The target is a PadR family transcriptional regulator from Nocardia: MNDHGEYISDDGNERASSTPAQSNRTWNPLRARRERNIRRVAAVLLALPDDRHFGYELARRAGISSGAAYPILWRMRADTWLQEGWEEEPSDRPPRRYYWLTVSGQRELTALLRAT

The starting binder is a nanobody (VHH): EVQLVESGGGVVQPGGSLRLSCAASGFTFSSYAMYWYRQAAGIERELIASISTDGPTFYVDSVKGRFTISRDNSENTMYLQMNSLRAEDTGLYYCAKGEYKQGSIEFFLDFKVYWGQGTLVTVSS

Modelled complex:
Amino acid sequence: MNDHGEYISDDGNERASSTPAQSNRTWNPLRARRERNIRRVAAVLLALPDDRHFGYELARRAGISSGAAYPILWRMRADTWLQEGWEEEPSDRPPRRYYWLTVSGQRELTALLRAT
Amino acid sequence: EVQLVESGGGVVQPGGSLRLSCAASGFTFSSYAMYWYRQAAGIERELIASISTDGPTFYVDSVKGRFTISRDNSENTMYLQMNSLRAEDTGLYYCAKGEYKQGSIEFFLDFKVYWGQGTLVTVSS
Repeated sequence: MNDHGEYISDDGNERASSTPAQSNRTWNPLRARRERNIRRVAAVLLALPDDRHFGYELARRAGISSGAAYPILWRMRADTWLQEGWEEEPSDRPPRRYYWLTVSGQRELTALLRAT
Repeated sequence: EVQLVESGGGVVQPGGSLRLSCAASGFTFSSYAMYWYRQAAGIERELIASISTDGPTFYVDSVKGRFTISRDNSENTMYLQMNSLRAEDTGLYYCAKGEYKQGSIEFFLDFKVYWGQGTLVTVSS
């Protein structure tokens, strides 16, 4: 959980720092990497919107590490864009978790990928 | 100017129920996903439930089946119905609003929330 209030310096005290034209947005490699990873996961999900996916398969298809993928999947679950289930077949190993898009997830991720 | 005011906390015996409310103002309530967090002593705040702008909900496993989040967009109010309360549910409960509207890239990239003051729930025998 990130700090709150840091985005807005003191409530009601706007910085009118003449907003530099958006054409020269401040480049941040950590934010750019996170955005790329989110867009990659979204693209995988939207390419197969009716499929159920294991998380490691999503990460692999998105070309990102599992450590980068699972926080994204948790967030999408927390915002109801994904549902989750577990393997139902008995086995000696623990069941694996799988995910699928909800209707709201399809709508929201489509909007996210169209935004610039 | 964003204001979130929680109410409804109190002392209750195990197995009891409480209903929390969060009155919101200073923003377009219907445009934002809303959240309940709780904080036990010595522990970081944890998300326990969320509700999207159009109604869908999410619960962490520890409260699923016992707690129900809801919202009334016409009254700018969110609720948490807590049933079958347990000692481990004791803590300060916070209403939270995301900084960005649902559906924006910033909502996903920079998840930050505004907090209310919290309402205390004590479950003790």

Residues are numbered sequentially along each chain, not by an antibody scheme. All structures and changes in binding described here are predictions, not measurements.

The site is largely helical. The binder's CDR3 places F108 among target I38, I72, R75, M76 and W81, with binder I105 and L109 against the helix carrying target E35. In CDR1 and CDR2, Y35 hydrogen-bonds to target D79 and S50 to the backbone of target A78. Binder F58 rests on target R77 and A78, and binder D54 forms a salt bridge with target R107. Each variant is compared with the reference, the best design up to that point.

## Variant 1

Predicted affinity decreases with Y35H/G103K/I105T, and the starting design remains the reference. Originally, binder Y35 bonds to target D79, G103 grazes target E108, and I105 lies against target E35 and L112. The variant cannot be placed reliably. A shorter hydrogen-bonding group at 35 or lost hydrophobic surface at 105 could contribute, but the edits are not separated.

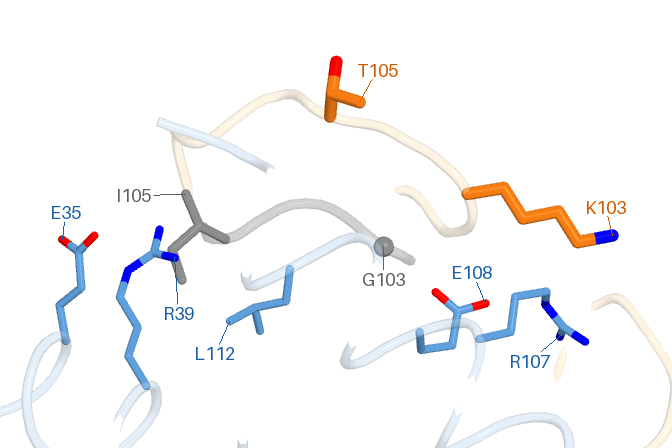
I105T and G103K overlaid on the reference pose, with old side chains in gray, new ones in orange, and target E35, E108 and L112 among the blue residues. Throughout, dashed lines are the polar contacts of just the one model drawn; some don't hold up in repeat predictions, and the text doesn't count them.

## Variant 2

P56Y, in CDR2, is predicted to be advantageous and is carried forward. The proline contacts target T80, whereas the tyrosine reaches target Q83, W100 and T102. Its larger ring plausibly extends the interface onto the target's strands. The binder also shifts, and its framework residue L47 loses contact with target W74.

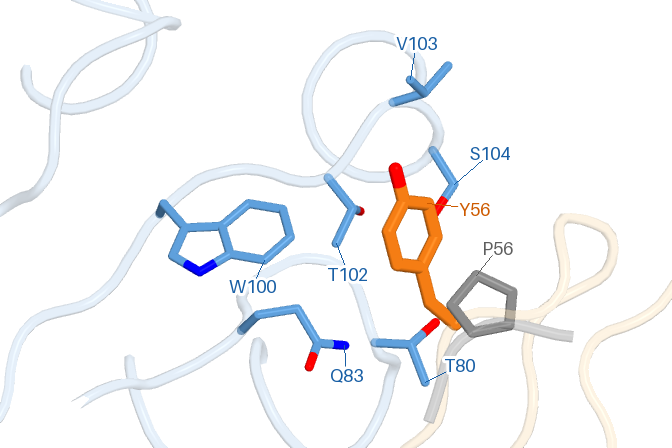
P56Y beside target T80, Q83, W100 and T102.

## Variant 3

F58N/F108W/Y114R is predicted to be severely damaging and is discarded. In the reference, binder F58 covers target W74, R77 and A78, F108 sits among target I38, R75, M76, W81 and L112, and Y114 has no consistent partner. No dependable pose emerges for the variant. Asparagine may offer too little nonpolar surface, and tryptophan may overfill the pocket, though neither is tested alone.

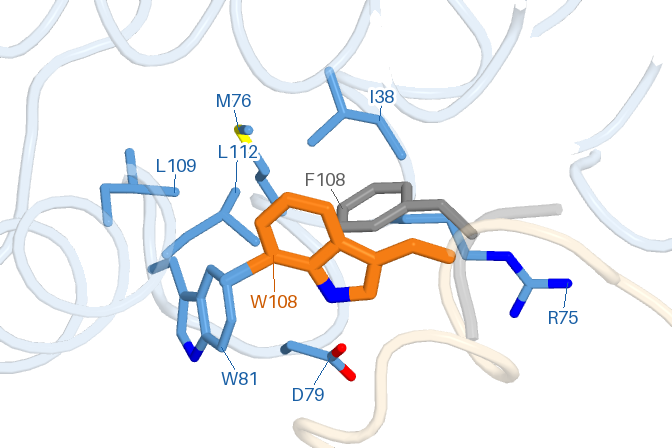
F108W among target I38, R75, M76, W81 and L112.

## Variant 4

With A33I/K101P/F111P, predicted affinity increases, and this variant becomes the reference. In a shifted pose, binder I33 reaches target D79 and T80, where alanine had no regular contact. Binder P101 only brushes target E108, and P111 keeps the phenylalanine's contact with target R75. Added packing in CDR1 and stiffening of CDR3 by the prolines are both possible causes.

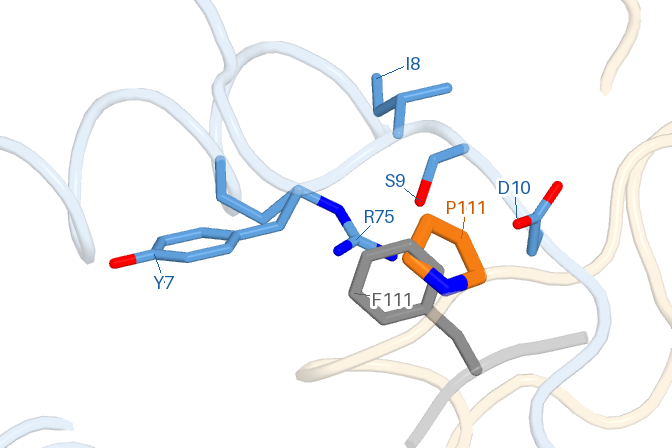
F111P with target R75 and the target segment from Y7 to D10.

## Variant 5

S104L/V113Y increases predicted affinity, and both edits are kept. Neither position engages the target steadily, although the old valine grazes target I8. As the pose moves, binder Q102 meets target E108, G103 forms a backbone hydrogen bond with target L112, and the binder L109 backbone bonds to target R34. Binder I105 leaves target R39. The benefit may therefore be indirect, through the seating of CDR3.

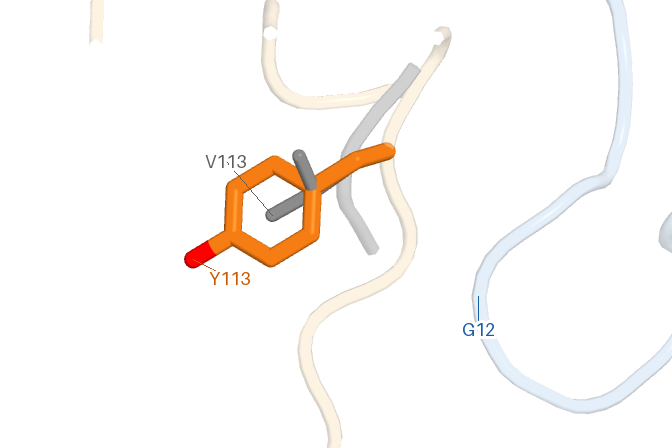
V113Y near target G12, with the previous binder overlaid on the new pose.

## Variant 6

E99F is predicted to be tolerated, with no clear gain, and is not adopted. Neither glutamate nor phenylalanine makes a lasting target contact here. Binder F107 gains contacts with target D79 and W81 in an altered pose, without evident benefit.

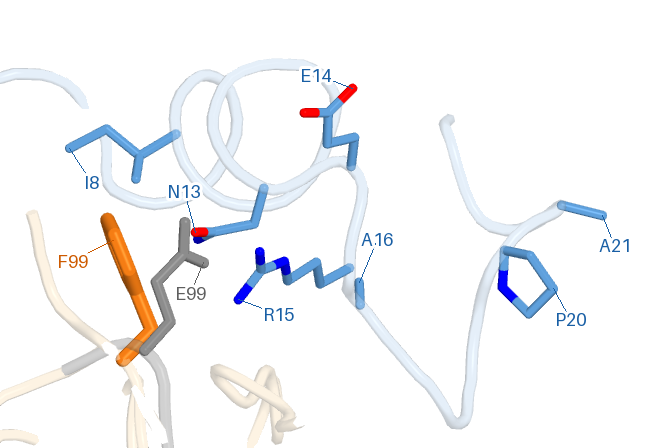
E99F with target I8, N13, E14 and R15.

## Variant 7

Y56F/G98P/P111F is predicted to be damaging, so the reference stands. Without its hydroxyl, the ring at 56 leaves target Q83 and W100 and lies on target T80, T102, V103 and S104. Binder position 98 remains without a steady partner, and position 111 stays on target R75.

The binder gains the D54 salt bridge to target R107 and more packing by F107. However, it loses bonds from T57 to target Q83, from K64 to target E84, and from G103 to target L112. These losses may explain the decrease, but cannot be assigned to one edit.

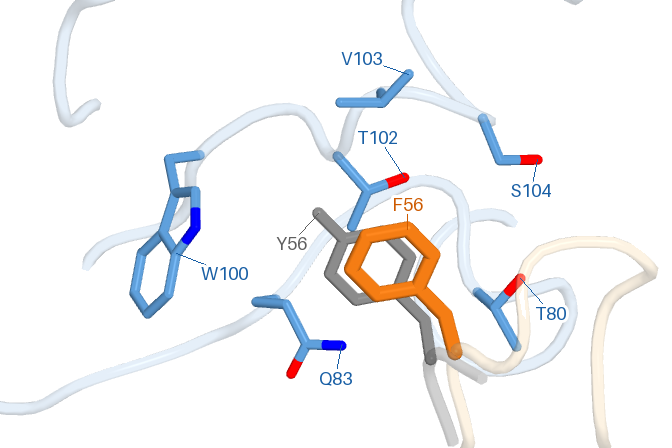
Y56F with target T80, Q83, W100, T102, V103 and S104.

## Variant 8

Predicted affinity is essentially unchanged by S52N/D54S/E99V, which is not carried forward. Binder S52 simply rests on target T80, while asparagine adds hydrogen bonds to target T80 and S104. Binder position 54 loses a marginal contact with target S104, and V99 skims target E14. The new bonds bring no net advantage in this combination.

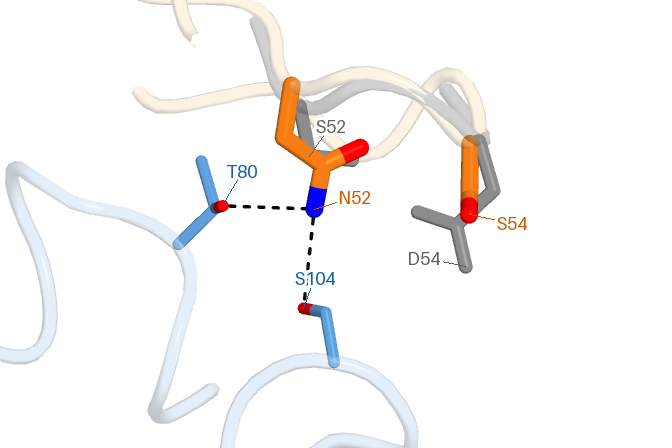
S52N and D54S beside target T80 and S104.

## Variant 9

S52N/G98P is predicted to be advantageous and gives the new reference. Binder N52 again bonds to target T80 and S104, and D54 pairs with target R107 in the adjusted pose. Binder P98, like the glycine before it, has no stable contact. The difference from variant 8 could reflect the retained aspartate, the residue at 99, or a proline effect on loop shape.

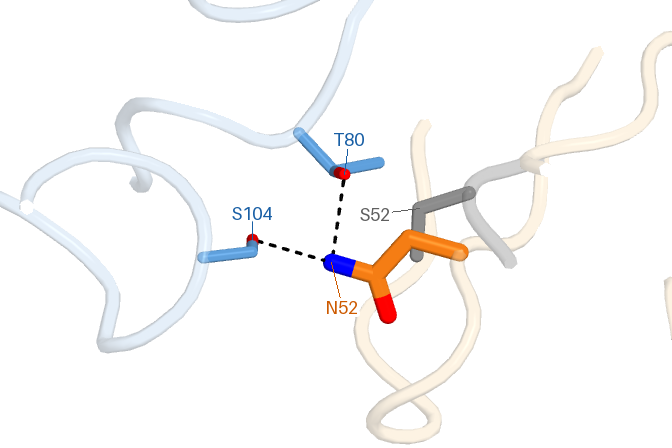
S52N beside target T80 and S104.

## Variant 10

Predicted affinity decreases sharply with Y56R/F58R, and the edits are dropped. The reference has binder Y56 on target T80, Q83 and T102, and F58 on target W74, R77 and A78. The variant's placement is uncertain. One plausible cost is that arginine at 58 replaces a flat nonpolar face with positive charge beside target R77.

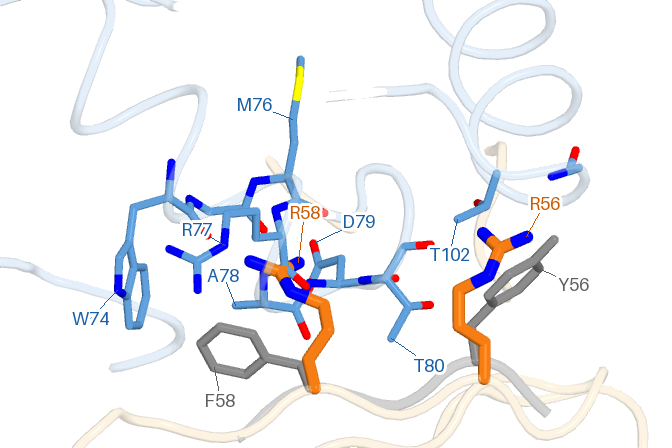
Y56R and F58R overlaid on the reference pose, with target W74, R77, A78, T80 and T102.

## Variant 11

N52Y alone is predicted to be highly damaging and is not kept. The asparagine fits against target T80 and bonds to both it and target S104, while the tyrosine variant yields no reliable pose. A bulky ring probably cannot occupy this space or reproduce the amide's hydrogen bonds.

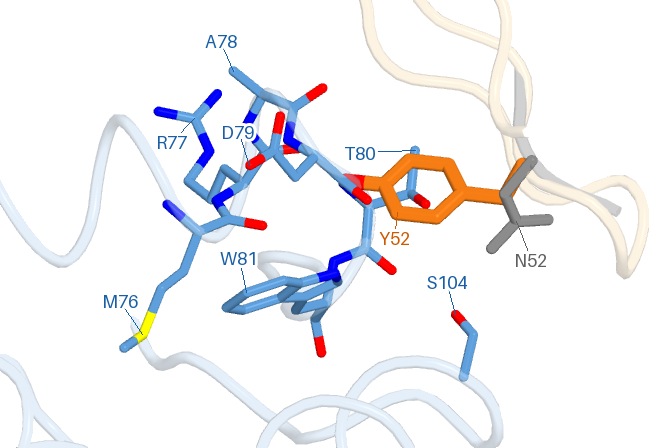
N52Y overlaid on the reference pose, near target D79, T80, W81 and S104.

## Variant 12

N52L/Y113G brings a large decrease in predicted affinity, leaving the reference in place. The new contacts cannot be modelled with confidence. Leucine is close to asparagine in size, but its side chain cannot hydrogen-bond to target T80 or S104, suggesting that polarity matters. Binder Y113 has no regular partner, yet glycine there could also loosen CDR3.

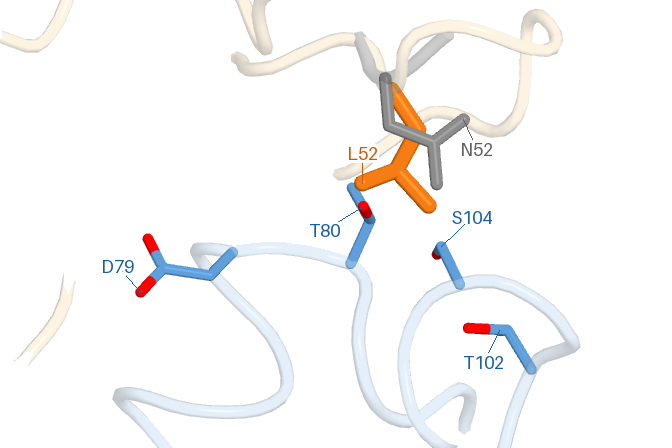
N52L overlaid on the reference pose, near target D79, T80, T102 and S104.

## Variant 13

The single edit F58Q is predicted to be strongly damaging and is set aside. Glutamine keeps the contact with target R77 but gives up target W74 and A78. It instead touches target T80 and bonds to target Q83 and the target L82 backbone, while binder Y56 and T57 both lose target Q83. The new polar bonds apparently do not compensate for lost aromatic packing and a displaced CDR2.

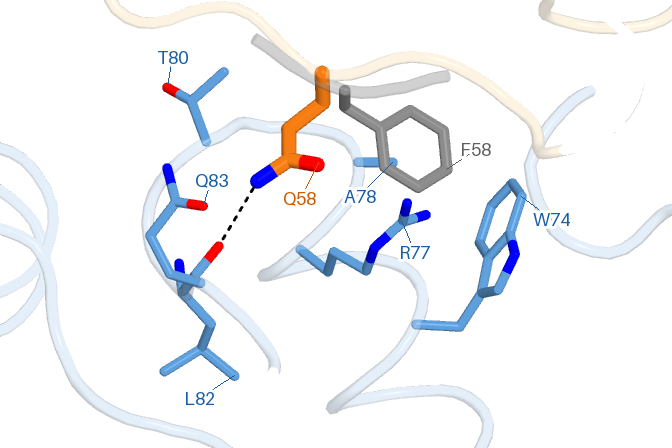
F58Q with target W74, R77, A78, T80, L82 and Q83.

## Variant 14

With N52T/D54S, predicted affinity decreases greatly, and the reference is retained. Threonine still touches target T80 but lacks the bonds to target T80 and S104, perhaps because it is too short. Serine loses the salt bridge to target R107. Binder Y56 also slips from target Q83 and T102, and L47 from target A78. Since D54S occurs in the tolerated variant 8, position 52 is the likelier cause.

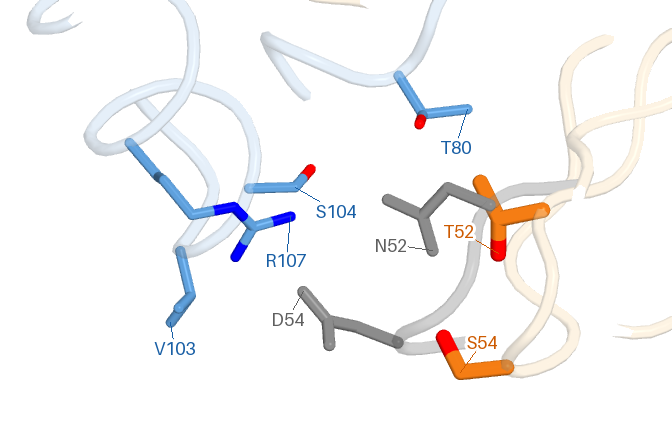
N52T and D54S with target T80, V103, S104 and R107.

## Variant 15

I33P/S50T/Y56R leaves predicted affinity about level and is not adopted. Proline loses the contact with target D79, while threonine keeps the bond to the target A78 backbone and adds packing on target T80. Arginine contacts target T80, Q83 and T102, as tyrosine does, which points toward F58R as the main liability in variant 10. Binder N52 exchanges its bond to target S104 for one to the target D79 backbone, and binder D54 loses its salt bridge.

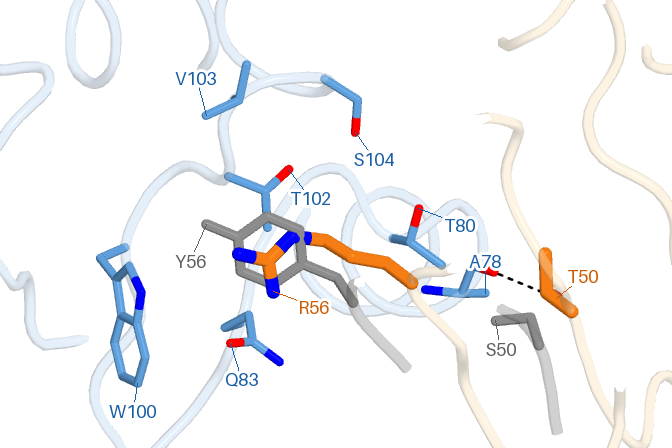
Y56R and S50T with target A78, T80, Q83 and T102.

## Variant 16

F107T is predicted to be tolerated, and the reference does not change. Binder F107 bonds to target R75 through its backbone, whereas threonine makes only glancing contact with that residue. Binder Q102 gains a hydrogen bond to target W81. The ring at 107 thus appears dispensable.

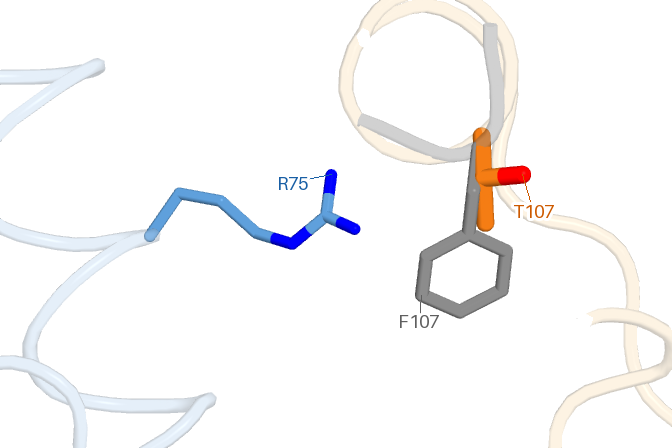
F107T beside target R75.

## Variant 17

D54N/Y56V/F108M has little effect on predicted affinity and is not retained. Asparagine loses the salt bridge to target R107, and valine keeps target T80 and Q83 but not T102. Methionine contacts target I38, R75, M76 and W81, missing target I72. Backbone bonds from binder positions 107 and 108 to target R75, and from T57 to target Q83, disappear, while binder Y113 gains a bond to target R75. A flexible hydrophobic side chain seems able to fill much of the pocket.

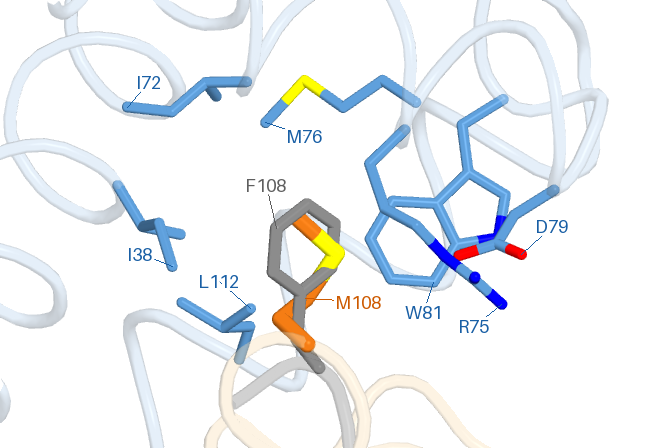
F108M among target I38, I72, R75, M76 and W81.

## Final design

The best design overall is variant 9: EVQLVESGGGVVQPGGSLRLSCAASGFTFSSYIMYWYRQAAGIERELIASINTDGYTFYVDSVKGRFTISRDNSENTMYLQMNSLRAEDTGLYYCAKPEYPQGLIEFFLDPKYYWGQGTLVTVSS

It carries A33I/S52N/P56Y/G98P/K101P/S104L/F111P/V113Y. Its predicted affinity is far higher than that of the starting binder, and its interface is modelled with confidence.

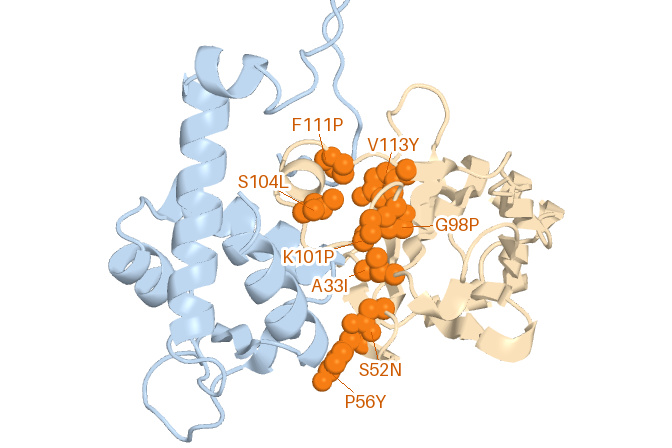
The final complex, with the target in pale blue, the binder in pale orange, and side chains that differ from the start as orange spheres.

## What the target favors

The clearest predicted preferences lie in the binder's CDR2. Position 58 favors phenylalanine against target W74, R77 and A78. Position 52 favors a compact polar side chain, with asparagine best placed to bond to target T80 and S104. At 56, tyrosine improves on proline and reaches target Q83, although arginine and valine are tolerated in combinations. The salt bridge from binder D54 appears optional.

In CDR3, the predictions favor a hydrophobic residue at 108, phenylalanine or possibly methionine, between target I38, M76 and W81. Binder I105 and L109 pack alongside, supported by backbone bonds to target R34 and L112, while the side chains at binder 99 and 107 seem permissive. Binder I33, Y35 and S50 complete the interface around target A78 and D79, though their separate contributions are untested.

The predictions argue against polar or charged replacements at binder position 58, and against bulky or nonpolar ones at 52. Threonine at 52 and tryptophan at 108 also warrant caution, though each appears only alongside other edits.